Mutating a nanobody against a Streptomyces DUF4265 protein

The target was a DUF4265 domain-containing protein from Streptomyces, possibly a single domain of it, with this sequence: MAMTDLAPFGLGRMLEQLWLRENSGGSGYEVCCVPFYAYGLSLGDVVGKSGADFIDRLIVKSGRRVLRVLFADSQDSMEARSALREAVAEVGLLSEWNGDRHVAIDVPGNAMMQRVFDSVREDVAAGNAFWEWGDSKVFETI

The starting binder was a 113-residue nanobody: QVQLQESGGGLVQAGGSLRLSCAASGNISSNDEMGWYRQAPGKEREFVAAIRSAANINYADSVKGRFTISRDNAKNTVYLQMNSLKPEDTAVYYCASFPKEYWGQGTQVTVSS

This is the structural model for those sequences.
């Protein structure tokens, strides 16, 4: 695993730990988790490291995206969180939760996402859930 | 119901340019994301570019600096200007929108060496 400095994304003094494995077809390391905070990195991306511990460059994009959903109030959003989990499972997507209100969803380029977006549509309209694509900013290092 | 219609694909020599258009026939919020994906033969469909606003534009690294996405909300149309085309850009290009998900039928781009 290696660290990503989140300062370029406006999250100064924060780091995100990402799981990596050696790239089977060449140099670099393949991202083998779904990033929560770092922008511009997705599952399957090939990255380089500075020394042993820090990701310092993006080498190859996998073509996957990350969809992140944040629920503003866990009490008001319990049914929506359950609906989202069901939709993600029905589409067959990999997801990872950070606590009970923040989820990162791996989105292969061929995934149909309508059931996922439908599961949170009312909560987003009411301001109780927010979503963003993980590539809404490019990957950067300091 | 919204339909997305791509146009502007075709055959072009390496180093050439093409401009793709994607017109929406229906209500797409100006705050919805519009984007381009591509699928080359034998490969999975991959992200190319997306726009939500002038301040929220993203590109795949493989096209950054060569491709430009833009949006004309008055015409309900998104564009992809593709410069310095390479044979590896050969693919079917799809337009898509989110969070209300619509996909176009695709337009073929072929870049000959």
């Amino acid at each position: 695993m290696a660290m990503t400095d989140l300062a370029p994304f406006g999250l100064g003094r924060m780091l995100e730990q990402l799981w990596l494995r050696e790239n089977s077809g060449g140099s670099g390391y393949e991202v083998c988790c779904v990033p929560f905070y770092a922008y511009g990195l997705s599952l399957g991306d090939v990255v380089g490291k500075s020394g042993a511990d820090f990701i310092d460059r993006l080498i190859v994009k996998s073509g996957r995206r990350v969809l992140r959903v944040l629920f503003a109030d866990s009490q008001d959003s319990m049914e929506a969180r359950s609906a989202l989990r069901e939709a993600v499972a029905e589409v067959g997507l990999l997801s990872e939760w950070n606590g009970d209100r923040h989820v990162a969803i791996d989105v292969p380029g061929n995934a149909m996402m309508q059931r996922v977006f439908d599961s949170v549509r009312e909560d987003v309209a009411a301001g109780n859930a927010f979503w963003e694509w993980g590539d809404s900013k490019v990957f950067e290092t300091i | 119901q919204v339909q997305l219609q791509e146009s502007g694909g075709g055959l072009v020599q390496a180093g050439g340019s093409l401009r793709l258009s994607c017109a929406a026939s229906g209500n797409i919020s100006s705050n919805d994301e519009m984007g381009w994906y591509r699928q080359a033969p034998g490969k999975e469909r991959e992200f190319v570019a997306a726009i939500r606003s002038a301040a929220n534009i993203n590109y795949a690294d493989s096209v950054k600096g060569r491709f430009t996405i833009s949006r004309d909300n008055a015409k309900n149309t998104v564009y992809l200007q593709m410069n310095s085309l390479k044979p590896e850009d050969t693919a079917v290009y799809y337009c898509a929108s989110f969070p209300k998900e619509y996909w176009g039928q695709g337009t073929q781009v072929t870049v000959s060496s």

The target site combined a hydrophobic patch, formed by helical M113 and F117 and strand residues W131 and W133, with polar residues including R65, Q114, R121 and D135. All structures and outcomes here were predicted rather than measured, and real binding may differ. Each variant was made from the best nanobody so far, the incumbent, and compared with it.

The first variant was R52Y/F98D/P99W/E101V. In the nanobody's CDR2 loop, R52 had rested on target W131. In CDR3, F98 had touched target M113, F117 and W133, P99 had touched F117 and W131, and E101 had lain along M112 to Q114, hydrogen bonding to the backbone. Predicted binding was greatly diminished. No reliable pose emerged, so no single mutation could be blamed, although placing aspartate against a hydrophobic patch was plausibly costly.

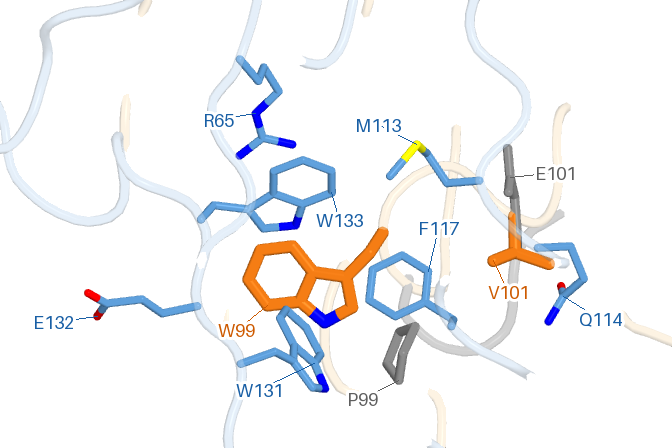
P99W and E101V are overlaid on the earlier pose near target M113, Q114, F117 and W131, with old side chains gray, new ones orange and target residues blue. The close-ups each come from a single predicted structure, whose polar contacts are dashed; some don't hold up in repeat predictions, and the text doesn't count them.

N58E/K100E replaced an asparagine that touched target D135 and S136, hydrogen bonding to the D135 backbone, and a lysine that grazed Q114. The variant was expected to keep roughly the incumbent's affinity and was not retained. E100 formed a salt bridge with target R121, and nanobody R45 gained packing against target G109, but E58 kept only the packing on D135. Gains and losses may have cancelled.

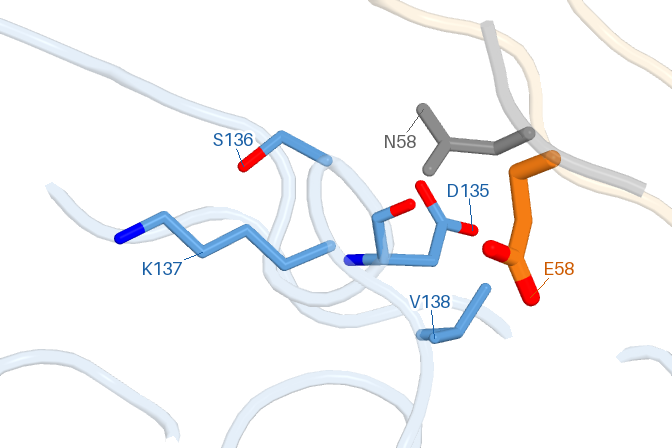
N58E is shown beside target D135 to V138.

R52Q/F98Y changed the arginine on target W131 and the phenylalanine on M113, F117 and W133. The pair was a predicted upgrade to binding and became the incumbent. Y98 kept the same three partners, while Q52 made no lasting contact. These contacts did not explain the gain, and neither mutation could be credited alone.

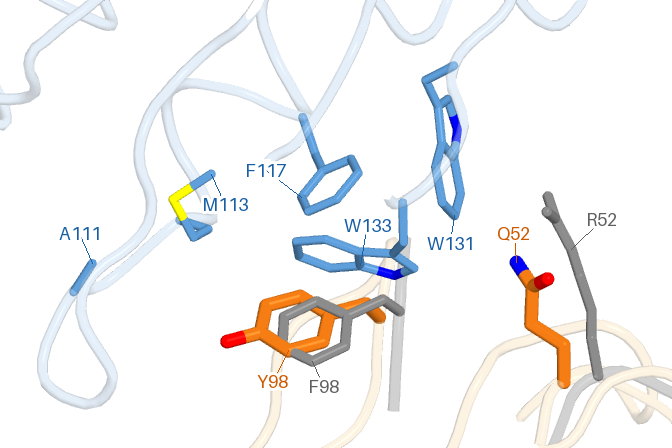
F98Y and R52Q are shown with target M113, F117, W131 and W133.

N58V/Y98H/P99M/K100Y altered the contact with target D135, both residues on the hydrophobic patch, and the lysine brushing Q114 and R121. With these mutations, the nanobody was modelled to grip far worse and could not be placed with confidence. Disturbing the adjacent tyrosine and proline was one possible cause.

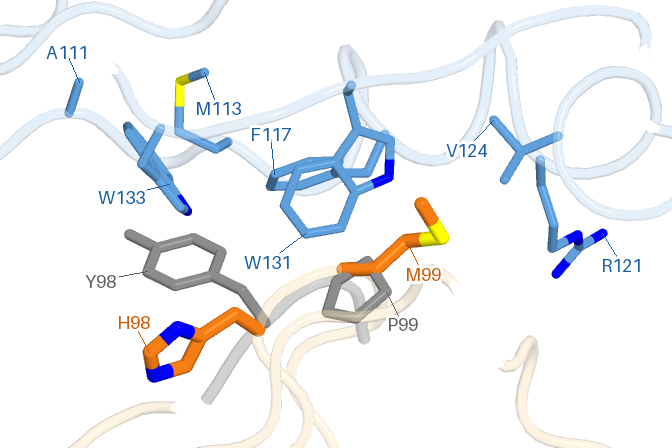
P99M and Y98H are shown near target M113, F117, W131 and W133.

P99Q changed only the proline lying against target F117 and W131. In the computed complex, this variant bound far less favorably than the incumbent, with no dependable pose. Proline offers aromatic neighbors a nonpolar ring and also restricts the backbone, and a flexible, polar glutamine probably did neither job.

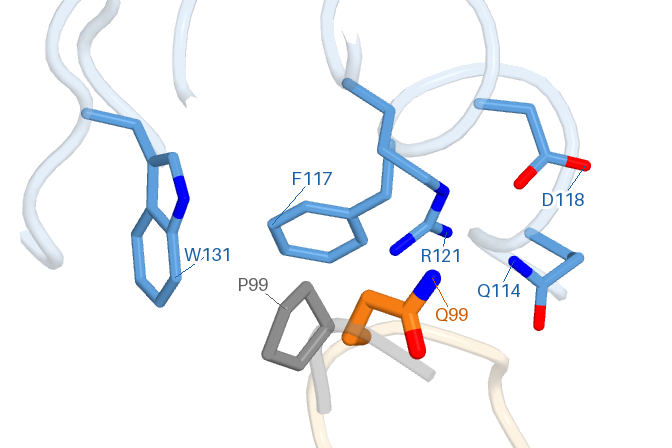
P99Q is overlaid on the earlier pose near target F117, R121 and W131.

Y98G removed the side chain that met target M113, F117 and W133. Predicted binding was sharply diminished. No convincing pose remained, presumably because glycine left the patch uncovered and may also have loosened the loop.

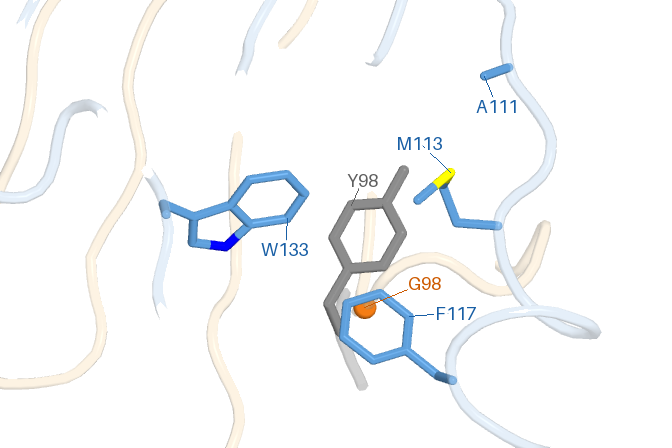
Y98G is overlaid on the earlier pose near target M113, F117 and W133.

N58H exchanged the asparagine resting on target D135. The variant was expected to have about the incumbent's affinity and was set aside. Histidine touched both D135 and S136, suggesting that a little extra contact with this target loop mattered little.

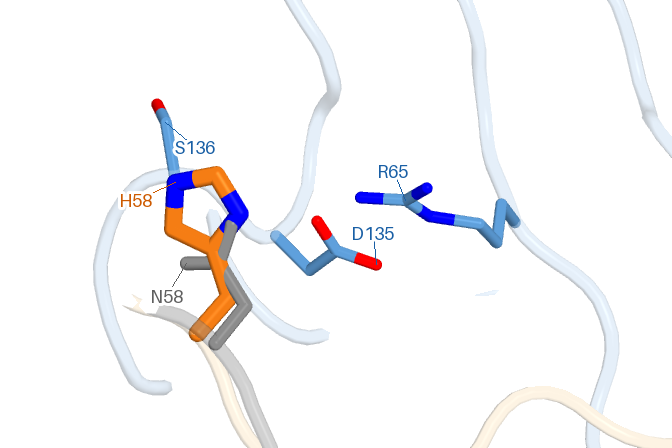
N58H is shown with target R65, D135 and S136.

In Q52R/N58R/Y98F/E101D, the old Q52 had lacked a steady partner, N58 had touched target D135, Y98 had covered the patch, and E101 had bonded to the backbone of target M113 and Q114. The combination was a large predicted downgrade. Without a trustworthy pose, the contacts offered no explanation.

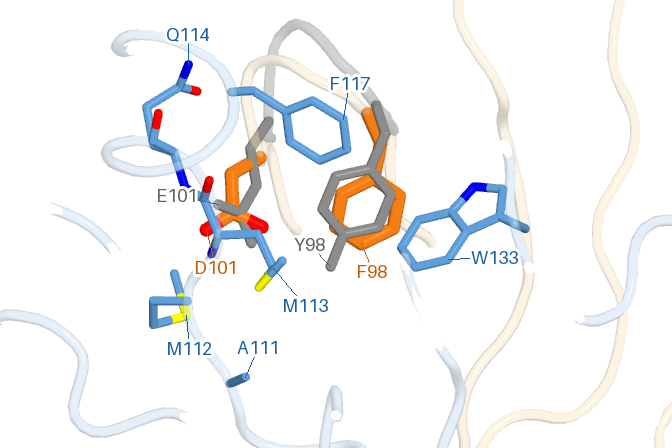
E101D and Y98F are overlaid on the earlier pose near target M112 to Q114, F117 and W133.

N31D/Y98F/K100Y/E101D made the same changes at the patch and the backbone contact, and also replaced N31, which had no regular partner, and K100, which skimmed target Q114 and R121. This nanobody was predicted to grip far worse, and its placement was uncertain. The shared Y98F/E101D pair came under suspicion, though neither mutation had been isolated.

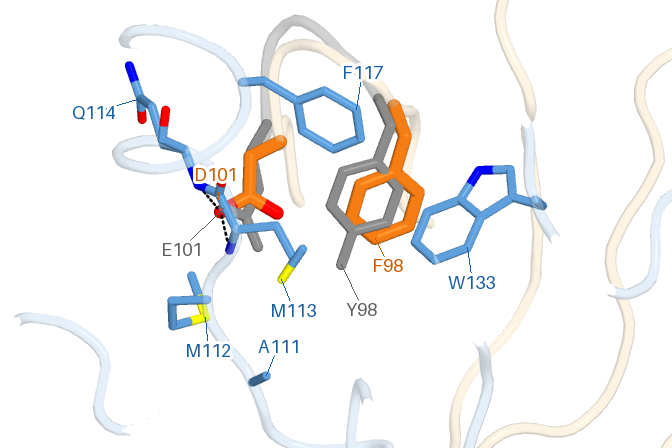
E101D and Y98F are shown with target M112 to Q114, F117 and W133.

K100N replaced only the lysine that brushed target Q114 and R121. In the modelled complex, the variant bound more favorably than the incumbent and succeeded it. N100 hydrogen bonded to target R121, and the backbone of nanobody P99 gained a hydrogen bond to target Q114. A short, neutral amide probably suited the nearby arginine better than another positive charge did.

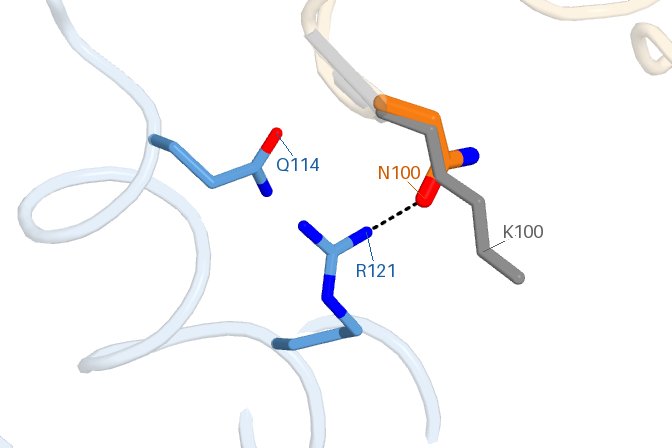
K100N is shown with target Q114 and R121.

A50G/Q52K/N56G/Y59K lay entirely in CDR2. A50 had grazed target R65, and the other three residues had made no persistent contact. Predicted binding was greatly enhanced, and all four mutations were carried forward. None of the new residues steadily touched the target, and nanobody N58 lost its contact with D135. In the framework, however, Y37 gained packing on target G109, F47 gained packing on target D135, and the R45 backbone hydrogen bonded to target N110. The benefit thus seemed indirect, perhaps from better seating of the framework, and could not be assigned to one mutation.

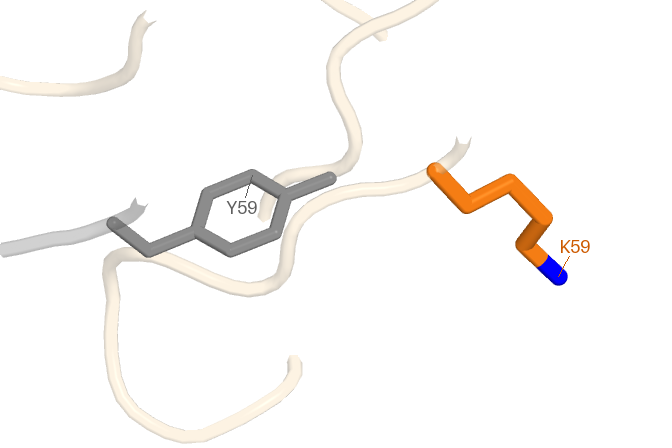
Y59K is shown with the old binder overlaid on the new pose and no target residue close enough to draw.

Y98S put a small polar side chain in place of the ring on target M113, F117 and W133. The variant was expected to lose much of its affinity. S98 found no steady partner and the pose shifted, breaking the hydrogen bond from nanobody Y37 to target R65 and parting nanobody W103 from target M112. As with glycine, the likely problem was the missing ring, for which a hydroxyl was no substitute.

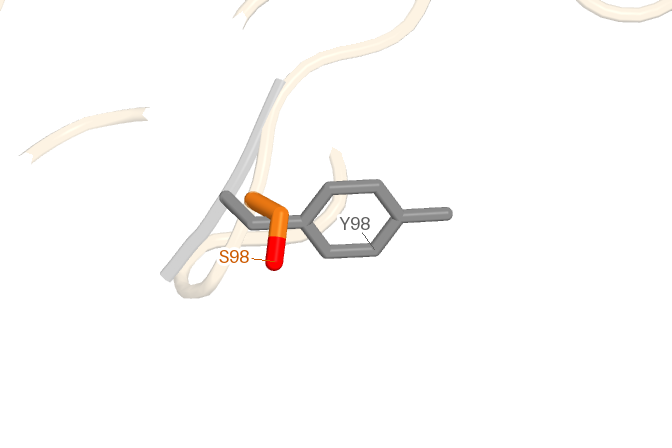
Y98S is shown with the old binder overlaid on the new pose and no target residue within drawing range.

In E33L/Y98F/P99N/E101D, the old E33 had formed a salt bridge with target R65 and a hydrogen bond to W133, while the CDR3 residues had held the patch and target M112 to Q114. This was a severe downgrade in predicted binding, leaving no reliable pose. Losing the proline was a plausible contributor, given P99Q, as was losing the charge pair.

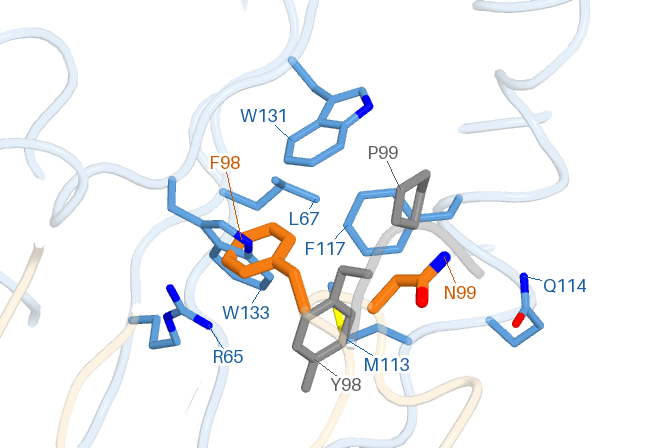
Y98F and P99N are overlaid on the earlier pose near target M113, F117, W131 and W133.

Y98F alone removed the hydroxyl from the ring on target M113, F117 and W133. The nanobody was modelled to grip about the same, so tyrosine stayed. Phenylalanine kept all three contacts, implying that the ring was what mattered. This hinted that the earlier gain from R52Q/F98Y owed more to R52Q, although the surrounding sequence had since changed.

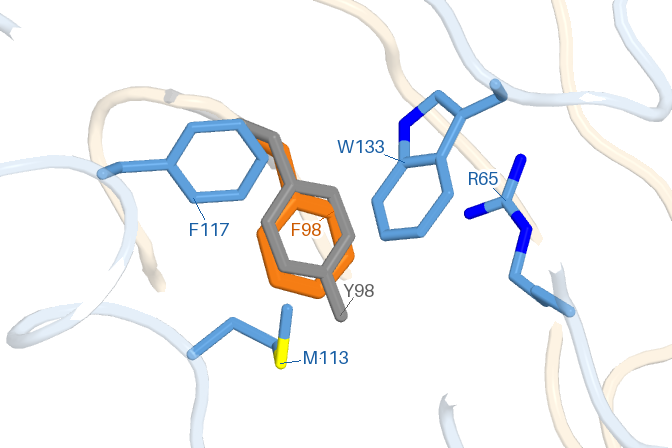
Y98F is shown with target R65, M113, F117 and W133.

E101D shortened the glutamate that lay along target M112 to Q114 and bonded to the backbone there. In the computed complex, it bound less favorably than the incumbent. D101 kept the bonds to the M113 and Q114 backbone, but both it and nanobody W103 lost contact with M112, and the nanobody backbone at positions 99 and 101 no longer bonded to Q114. The shorter acid probably reached its partners at the expense of neighboring contacts.

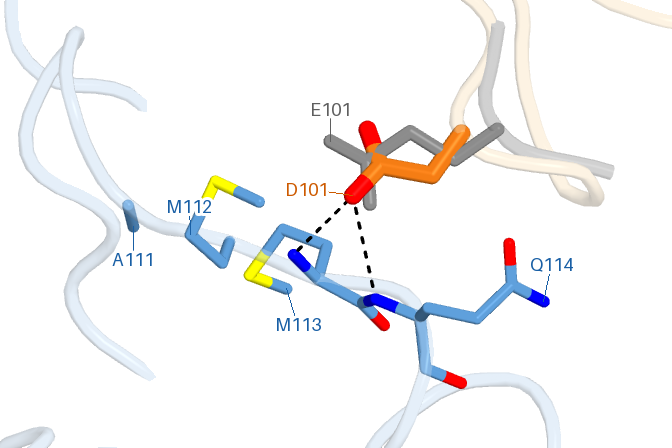
E101D is shown with target A111 to Q114.

The best design therefore carried A50G/R52K/N56G/Y59K/F98Y/K100N and was predicted to bind far better than the start, with a confidently modelled interface. Its sequence was: QVQLQESGGGLVQAGGSLRLSCAASGNISSNDEMGWYRQAPGKEREFVAGIKSAAGINKADSVKGRFTISRDNAKNTVYLQMNSLKPEDTAVYYCASYPNEYWGQGTQVTVSS

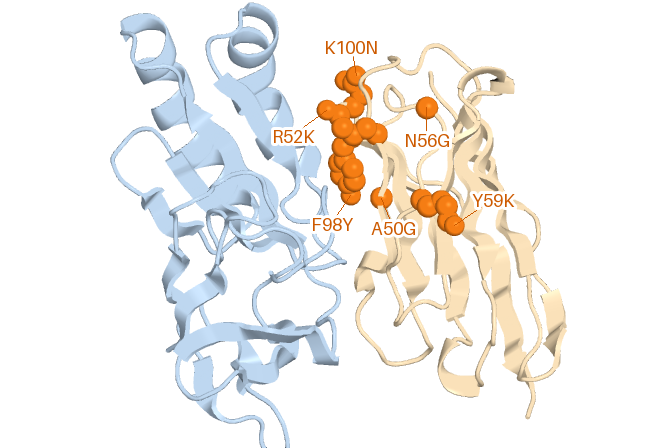
The final complex is shown with the target pale blue, the binder pale orange and side chains that differ from the start as orange spheres.

Against this target, the predictions favored tyrosine or phenylalanine at binder position 98 and proline at 99 to cover the hydrophobic patch, asparagine at 100 to meet target R121, and glutamate at 101 to reach along target M112 to Q114. Binder E33 and Y37 engaged target R65, with further framework contacts from R45, F47 and W103, though none of these was tested alone. In CDR2, the predictions favored G50, K52, G56 and K59 as a set and tolerated histidine at 58. They argued against small residues at 98, glutamine in place of proline at 99, and a shorter acid at 101.